Design review of a minibinder against a Streptomyces ricin-type beta-trefoil lectin domain protein

This site asks a binder to cover exposed aromatic and aliphatic side chains while satisfying the polar groups scattered among them. It spans strands and loops of a ricin-type beta-trefoil lectin domain protein from an unclassified Streptomyces.

Target sequence: MVRRPVDRAYVKGFCAAALAGALTIGPLVTAPAQAAEDNRIRFKFRDSRSVCLTAYERSNDPLVMERCDGDNARGNWRKIIYSGGGVVMLLQNVASGECLDAESGLAAKAYTSPCDITDSGQHWYYFCDSGSIMAAAWNTVLTGWNDNTVTARAGSNALDDKQRWDRMPAVC

Starting binder: MTLDEAMKIQAEAFNRVVHSDDKDDQKDLKKALKDLVKEVEKETGEKIDFDVKELSDDKEELLEQANATMRKADQALLRAA

Co-folded model of the target and the binder:
């Protein structure tokens, strides 16, 4: 037996194989990887550009979109779970330490401010299938514009292509 | 139904009401709010002050009531965390 065929890490560590085996066989390695993947999240705007949700480091500055880059701390977010079951979260900017926030209203400012789990404007929901990032208290969703600004607006068919974000890494 | 599914259905129904005057859309939002409150009460063990019969037939008041209900649900989820 040569070591190469039993280099099980080669193919048996496939994400798909790990998912199939996680319930019945092999180690269940998803929990630590999922926890690590919650510390540095990009939200890529779902269009032909490769831009990601980004915050400047100053409180109350409007959100923008910039080139997706795992090394750009301003474009990476940390998930903070505040509810039982992990359904609603705070999204902390890695660079500033501030949390994603939205004003009330159906066409509202989106920005960052100091993290406060009691601030309803900092409570977010991500829907993996639609790609929506919802401000839970206001029923608005992050909306990216052609000028690379980001606001919170009511969802609509007319804006649907501006209201979809891919979570990277893709964990749902 | 899961809490995630109830949340998504409520959000979609809310947004349809924002962009229409169709009374069927308003009826769907009322049902979605009822279903969401049920799932939040199941998740948290806490009773939410909510009665679907008190939801308004006025579109703008209904949207305000939906957001007030969402804030109550959000606070219950926070307390359970």
């Amino acid at each position: 037996m040569v070591r190469r065929p039993v280099d099980r890490a080669y193919v048996k560590g496939f994400c798909a194989a790990a998912l199939a085996g996680a319930l019945t066989i092999g180690p269940l390695v998803t929990a630590p990887a999922q926890a690590a993947e919650d510390n540095r999240i990009r939200f890529k705007f779902r269009d032909s550009r490769s831009v990601c949700l980004t915050a400047y480091e100053r409180s109350n500055d409007p959100l923008v979109m910039e080139r997706c880059d795992g090394d750009n701390a301003r474009g990476n977010w940390r998930k903070i779970i505040y509810s039982g079951g992990g359904v609603v979260m705070l999204l902390q900017n890695v660079a500033s330490g501030e949390c994603l926030d939205a004003e009330s209203g159906l066409a509202a400012k989106a920005y960052t401010s100091p993290c406060d789990i009691t601030d309803s404007g900092q409570h977010w929901y991500y829907f993996c299938d639609s790609g929506s990032i919802m401000a839970a208290a206001w029923n608005t969703v992050l909306t990216g514009w052609n000028d690379n600004t980001v606001t919170a607006r009511a969802g609509s068919n007319a804006l649907d292509d501006k209201q979809r974000w891919d979570r990277m890494p893709a964990v749902c | 139904m899961t809490l995630d599914e109830a949340m998504k259905i409520q959000a979609e129904a809310f947004n349809r009401v924002v962009h229409s005057d169709d009374k069927d859309d308003q009826k769907d939002l009322k049902k979605a709010l009822k279903d969401l409150v049920k799932e939040v009460e199941k998740e948290t063990g806490e009773k939410i002050d909510f009665d679907v019969k008190e939801l308004s037939d006025d579109k703008e008041e209904l949207l305000e009531q939906a957001n007030a209900t969402m804030r109550k649900a959000d606070q219950a989820l926070l307390r359970a965390a």

All structures and effects on binding described here are computed from a model's assessment of the interface, and none is measured.

The 81-residue binder meets the target with helices 1 and 3. Below, positions up to 81 are the binder's and higher ones are the target's. Each design is made from and compared with the reference, the best design so far, which is initially the starting binder.

1. H19R+E43Q changes two helices. H19, in helix 1, hydrogen bonds to the backbone of target G155 and rests against S156, while E43, in helix 2, grazes G84 and G85. With both substitutions in place, the binder is predicted to underperform the reference. R19 lies against S156 and N157 without the hydrogen bond, and Q43 grazes only G85. The lost bond is a plausible cost, although the two effects cannot be separated.

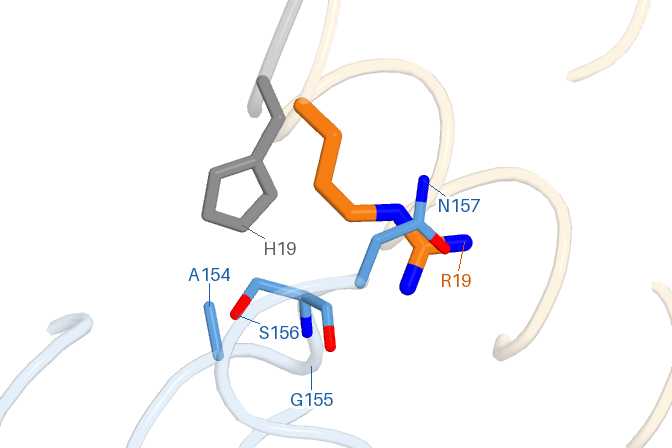
H19R beside target A154, G155, S156 and N157, with the old side chain gray, the new one orange and target residues blue. These views use one predicted model apiece and draw its polar contacts as dashes; some don't hold up in repeat predictions, and the text doesn't count them.

2. A81L enlarges the binder's last residue, which sits against target Y82 and S83. The computed call is weaker binding than the reference. L81 keeps only Y82, and binder V18 loses its contact with target L106. The larger side chain may shift how the binder sits.

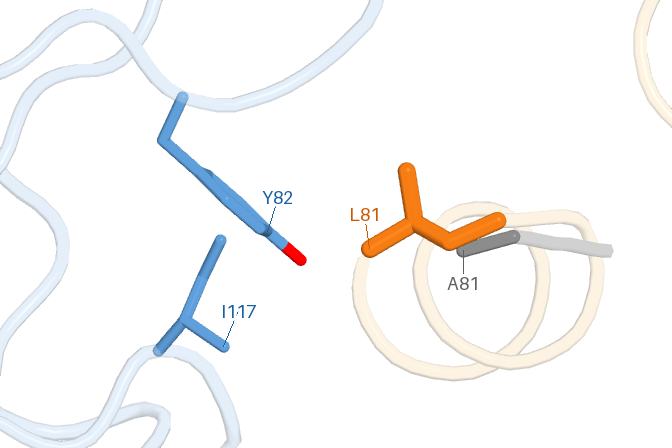
A81L near target Y82 and I117, with the old binder laid onto the new pose.

3. Q75H replaces a helix 3 glutamine that only brushes target T118 and S120. This variant is predicted to lower affinity sharply. The binder can no longer be placed on the target with confidence, so there are no new contacts to interpret. A rigid ring may fit poorly where a flexible chain fits, but the light original contacts do not explain so large a loss.

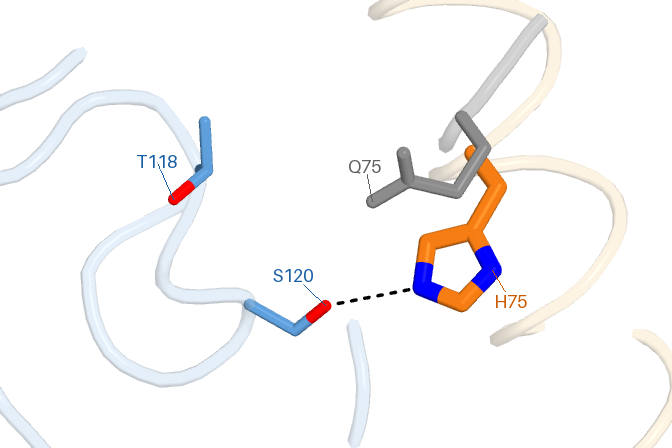
Q75H with target T118 and S120.

4. T69L alters a helix 3 residue that makes no consistent contact with the target. The binder's modelled grip loosens. L69 makes none either, but binder H19 gains packing against target G155 and V18 parts from L106. Any effect seems indirect, and its cause is unclear.

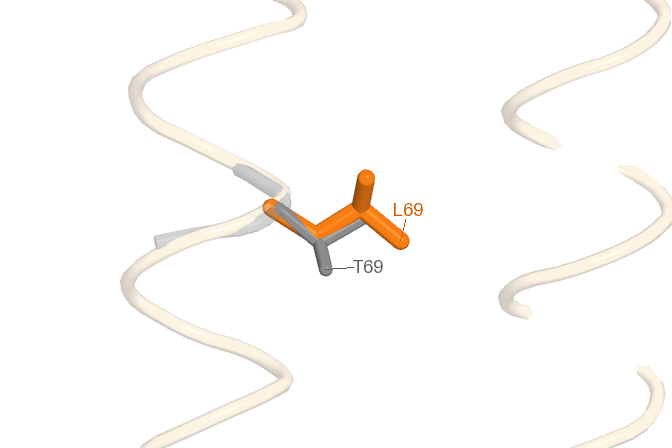
T69L, with no target residue near enough to be drawn.

5. N67D puts an acid in place of the helix 3 amide that hydrogen bonds to target N139. With it, the binder is predicted to fall far short of the reference. No reliable bound arrangement emerges. Aspartate has nearly the same shape but is charged and cannot donate a side-chain hydrogen bond, which suggests that this spot needs a donor, a neutral group or both.

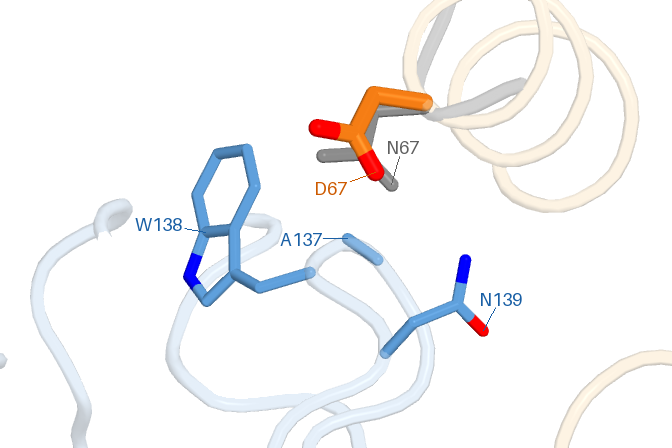
N67D with target A137, W138 and N139.

6. L3V+N15Q shortens one helix 1 side chain and lengthens another. L3 leans on target V87, and N15 lies against G155 and hydrogen bonds to its backbone. Predicted binding is weakened relative to the reference. V3 hardly reaches V87, and Q15 leaves G155 to skim V141. Binder R71 gains target A137, but the bond from D4 to Y125 goes, as do the contacts of V18 with L106 and A81 with Y82. A mismatch in length at either position could be responsible.

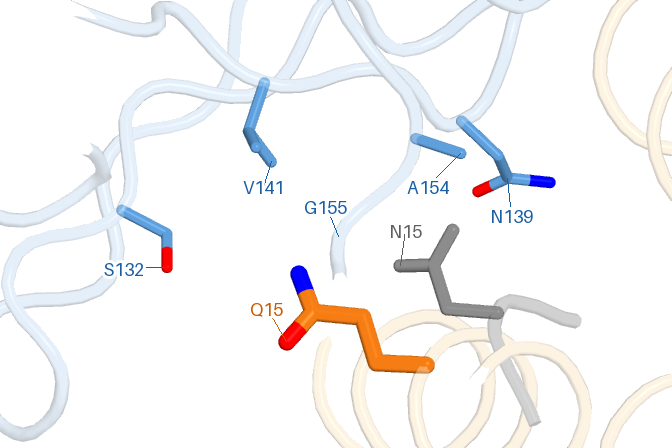
N15Q among target S132, N139, V141, A154 and G155.

7. A11F+Q75M changes both contact helices. A11 touches target M134, and Q75 brushes T118 and S120. The variant is predicted to enhance affinity greatly and becomes the reference. F11 packs against F127, M134 and V141, while M75 lightly touches I117, T118 and H123. Binder M7 gains target F127, M70 gains A136 and R71 gains S120, although D74 loses its hydrogen bond to Y82. The ring probably covers a hydrophobic patch that alanine leaves open, but neither substitution is tested alone, so the credit stays with the pair.

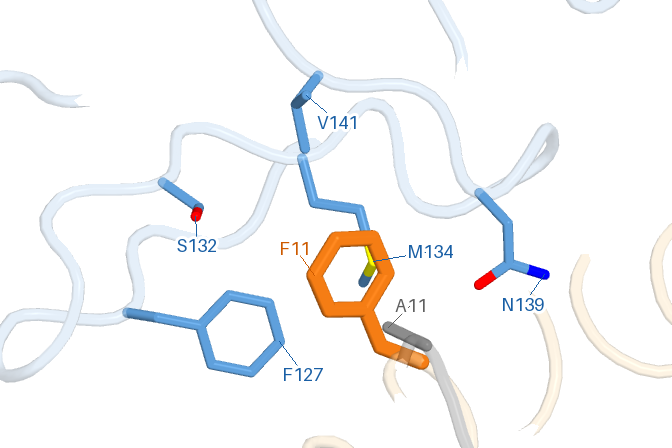
A11F among target F127, S132, M134, N139 and V141.

8. Q10H alters the helix 1 glutamine that hydrogen bonds to target N139. The predicted grip is much looser than that of the new reference. H10 still bonds to N139, and the only contact lost is between binder D74 and target V88. These contacts do not explain the size of the drop, though glutamine may offer better bonding geometry.

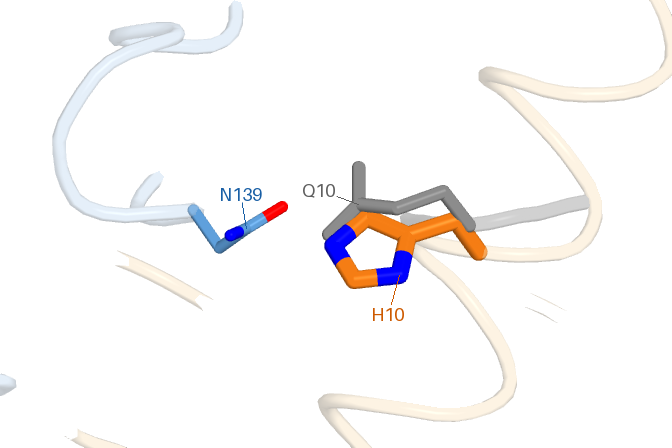
Q10H beside target N139.

9. N15D puts a charge on a residue that lies against target G155 in the reference. With D15 in place, the binder is expected to underperform the reference by a wide margin. Yet D15 keeps that contact and hydrogen bonds to the G155 backbone, and binder F11 gains target N139. The cost of partly removing water from a carboxylate may outweigh the added contacts.

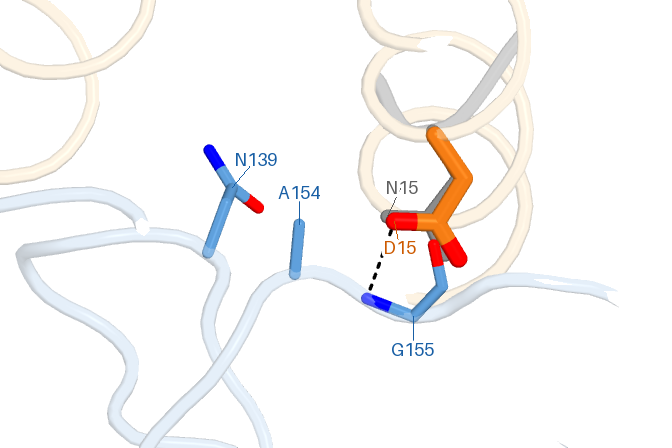
N15D with target N139, A154 and G155.

10. E43D+L78F shortens an acid and enlarges a hydrophobic residue. E43 grazes target G84 and G85, while L78, in helix 3, nestles among Y82, V88, L90, I117 and H123. The computed call is weaker binding than the reference. D43 has no lasting target contact, F78 keeps all its partners except I117, and binder D74 loses V88. The phenyl ring may fit this cluster less well than leucine, but E43D could also contribute.

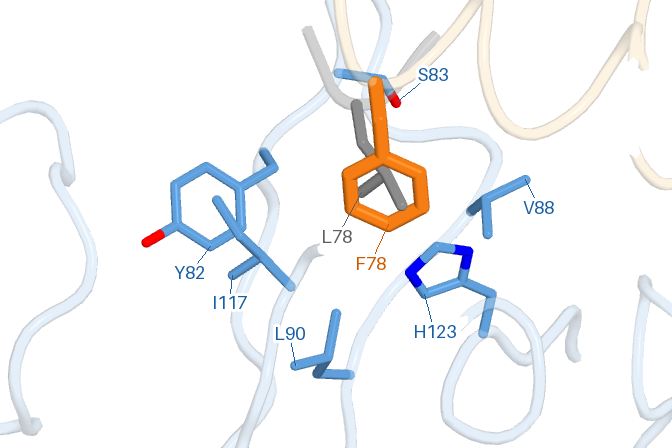
L78F among target Y82, S83, V88, L90, I117 and H123.

11. D4E+F11I changes helix 1 twice. In the reference, D4 just reaches target V87, and F11 covers F127, M134 and V141. The variant is predicted to lower affinity. E4 meets F127, while I11 touches only M134 and N139. Binder D74 regains its bond to Y82 but loses V88, and R71 loses S120. Isoleucine may be too short to reach F127, although D4E prevents a clean attribution.

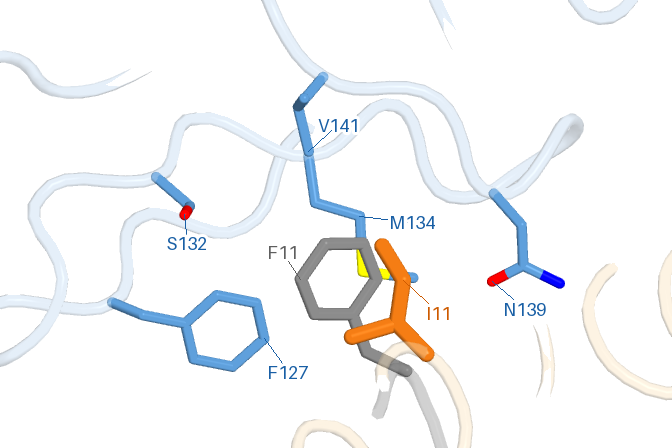
F11I among target F127, S132, M134, N139 and V141.

12. D74T replaces a helix 3 acid that presses against target V88, H123 and A136. The modelled grip tightens, and this design becomes the reference. T74 keeps the V88 contact and hydrogen bonds to H123. Threonine probably suits this mixed surface because it offers a methyl group and a hydroxyl without placing a charge beside valine.

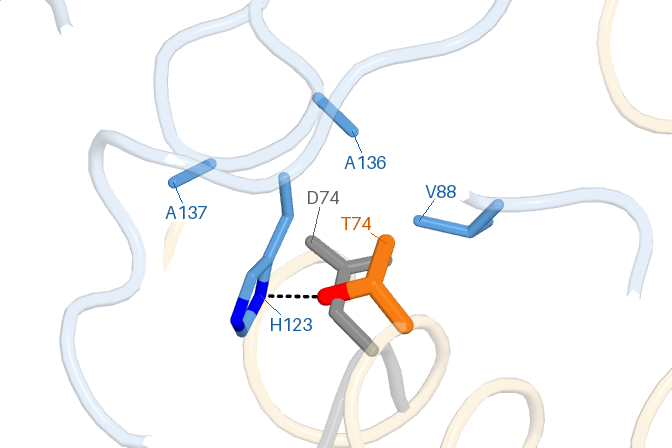
D74T with target V88, H123, A136 and A137.

13. F11K puts lysine in place of the ring covering target F127, M134 and V141. With K11, the binder is predicted to roughly match the reference, which keeps F11. K11 still lies along F127 and M134, presumably using its long hydrocarbon stem. Phenylalanine and lysine both reach F127, whereas alanine and isoleucine do not, so reach may matter more here than aromaticity.

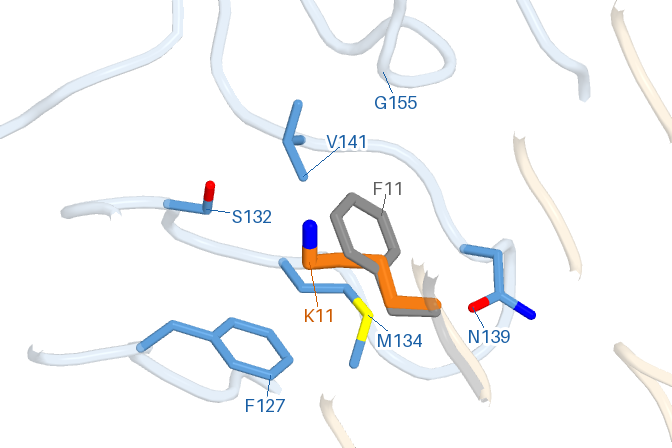
F11K among target F127, S132, M134, N139, V141 and G155.

14. L78H introduces a polar ring where leucine contacts target V88, L90, I117 and H123. Computed binding is essentially unchanged, and the reference keeps L78. H78 sits against Y82, I117 and H123. Binder T74 and M75 gain packing against H123 and A81 against S83, while L77 loses V88. The gains and losses appear to offset each other.

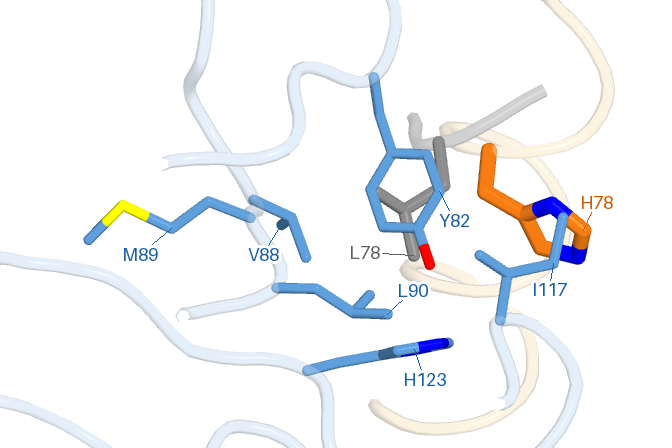
L78H among target Y82, V88, M89, L90, I117 and H123.

15. F14M+A81V changes helix 1 and the chain's end. F14 rests on target L106 and N139, and A81 skims Y82, S83 and G84. The variant is expected to have lower affinity than the reference. M14 keeps only N139, V81 brushes only S83, and binder N67 loses target A137. Uncovering L106 is a plausible cost, but design 2 suggests that extra bulk at position 81 could also hurt.

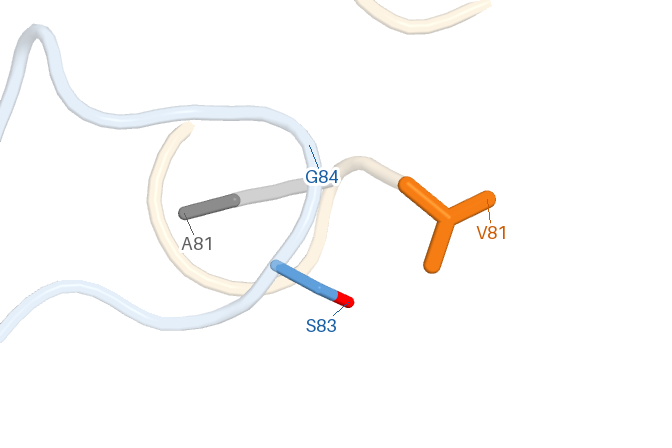
A81V near target S83 and G84, with the old binder laid onto the new pose.

The best design overall is design 12, which carries A11F+D74T+Q75M. It is predicted to bind far better than the starting binder, and its interface is modelled with confidence.

Final binder: MTLDEAMKIQFEAFNRVVHSDDKDDQKDLKKALKDLVKEVEKETGEKIDFDVKELSDDKEELLEQANATMRKATMALLRAA

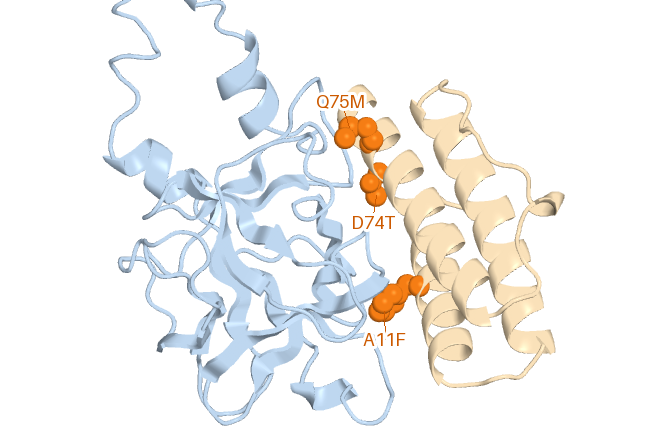
The final complex, with the target pale blue, the binder pale orange and the side chains that differ from the start as orange spheres.

The predictions favor a binder that covers two hydrophobic patches and keeps neutral polar partners around them. On helix 1, M7 and a long side chain at position 11, either phenylalanine or lysine, cover target F127 and M134, with F14 and V18 against L106. On helix 3, L77 and L78 meet the patch around target V88, and histidine is tolerated at 78. Threonine is preferred to aspartate at 74, beside target H123. Methionine is accepted at 75, though its own contribution is unknown.

The favored polar contacts run from binder Q10 and N67 to target N139, and from N15 and H19 to the G155 backbone. The predictions argue most strongly against aspartate at 15 or 67 and histidine at 10 or 75, and less strongly against leucine at 69 or 81.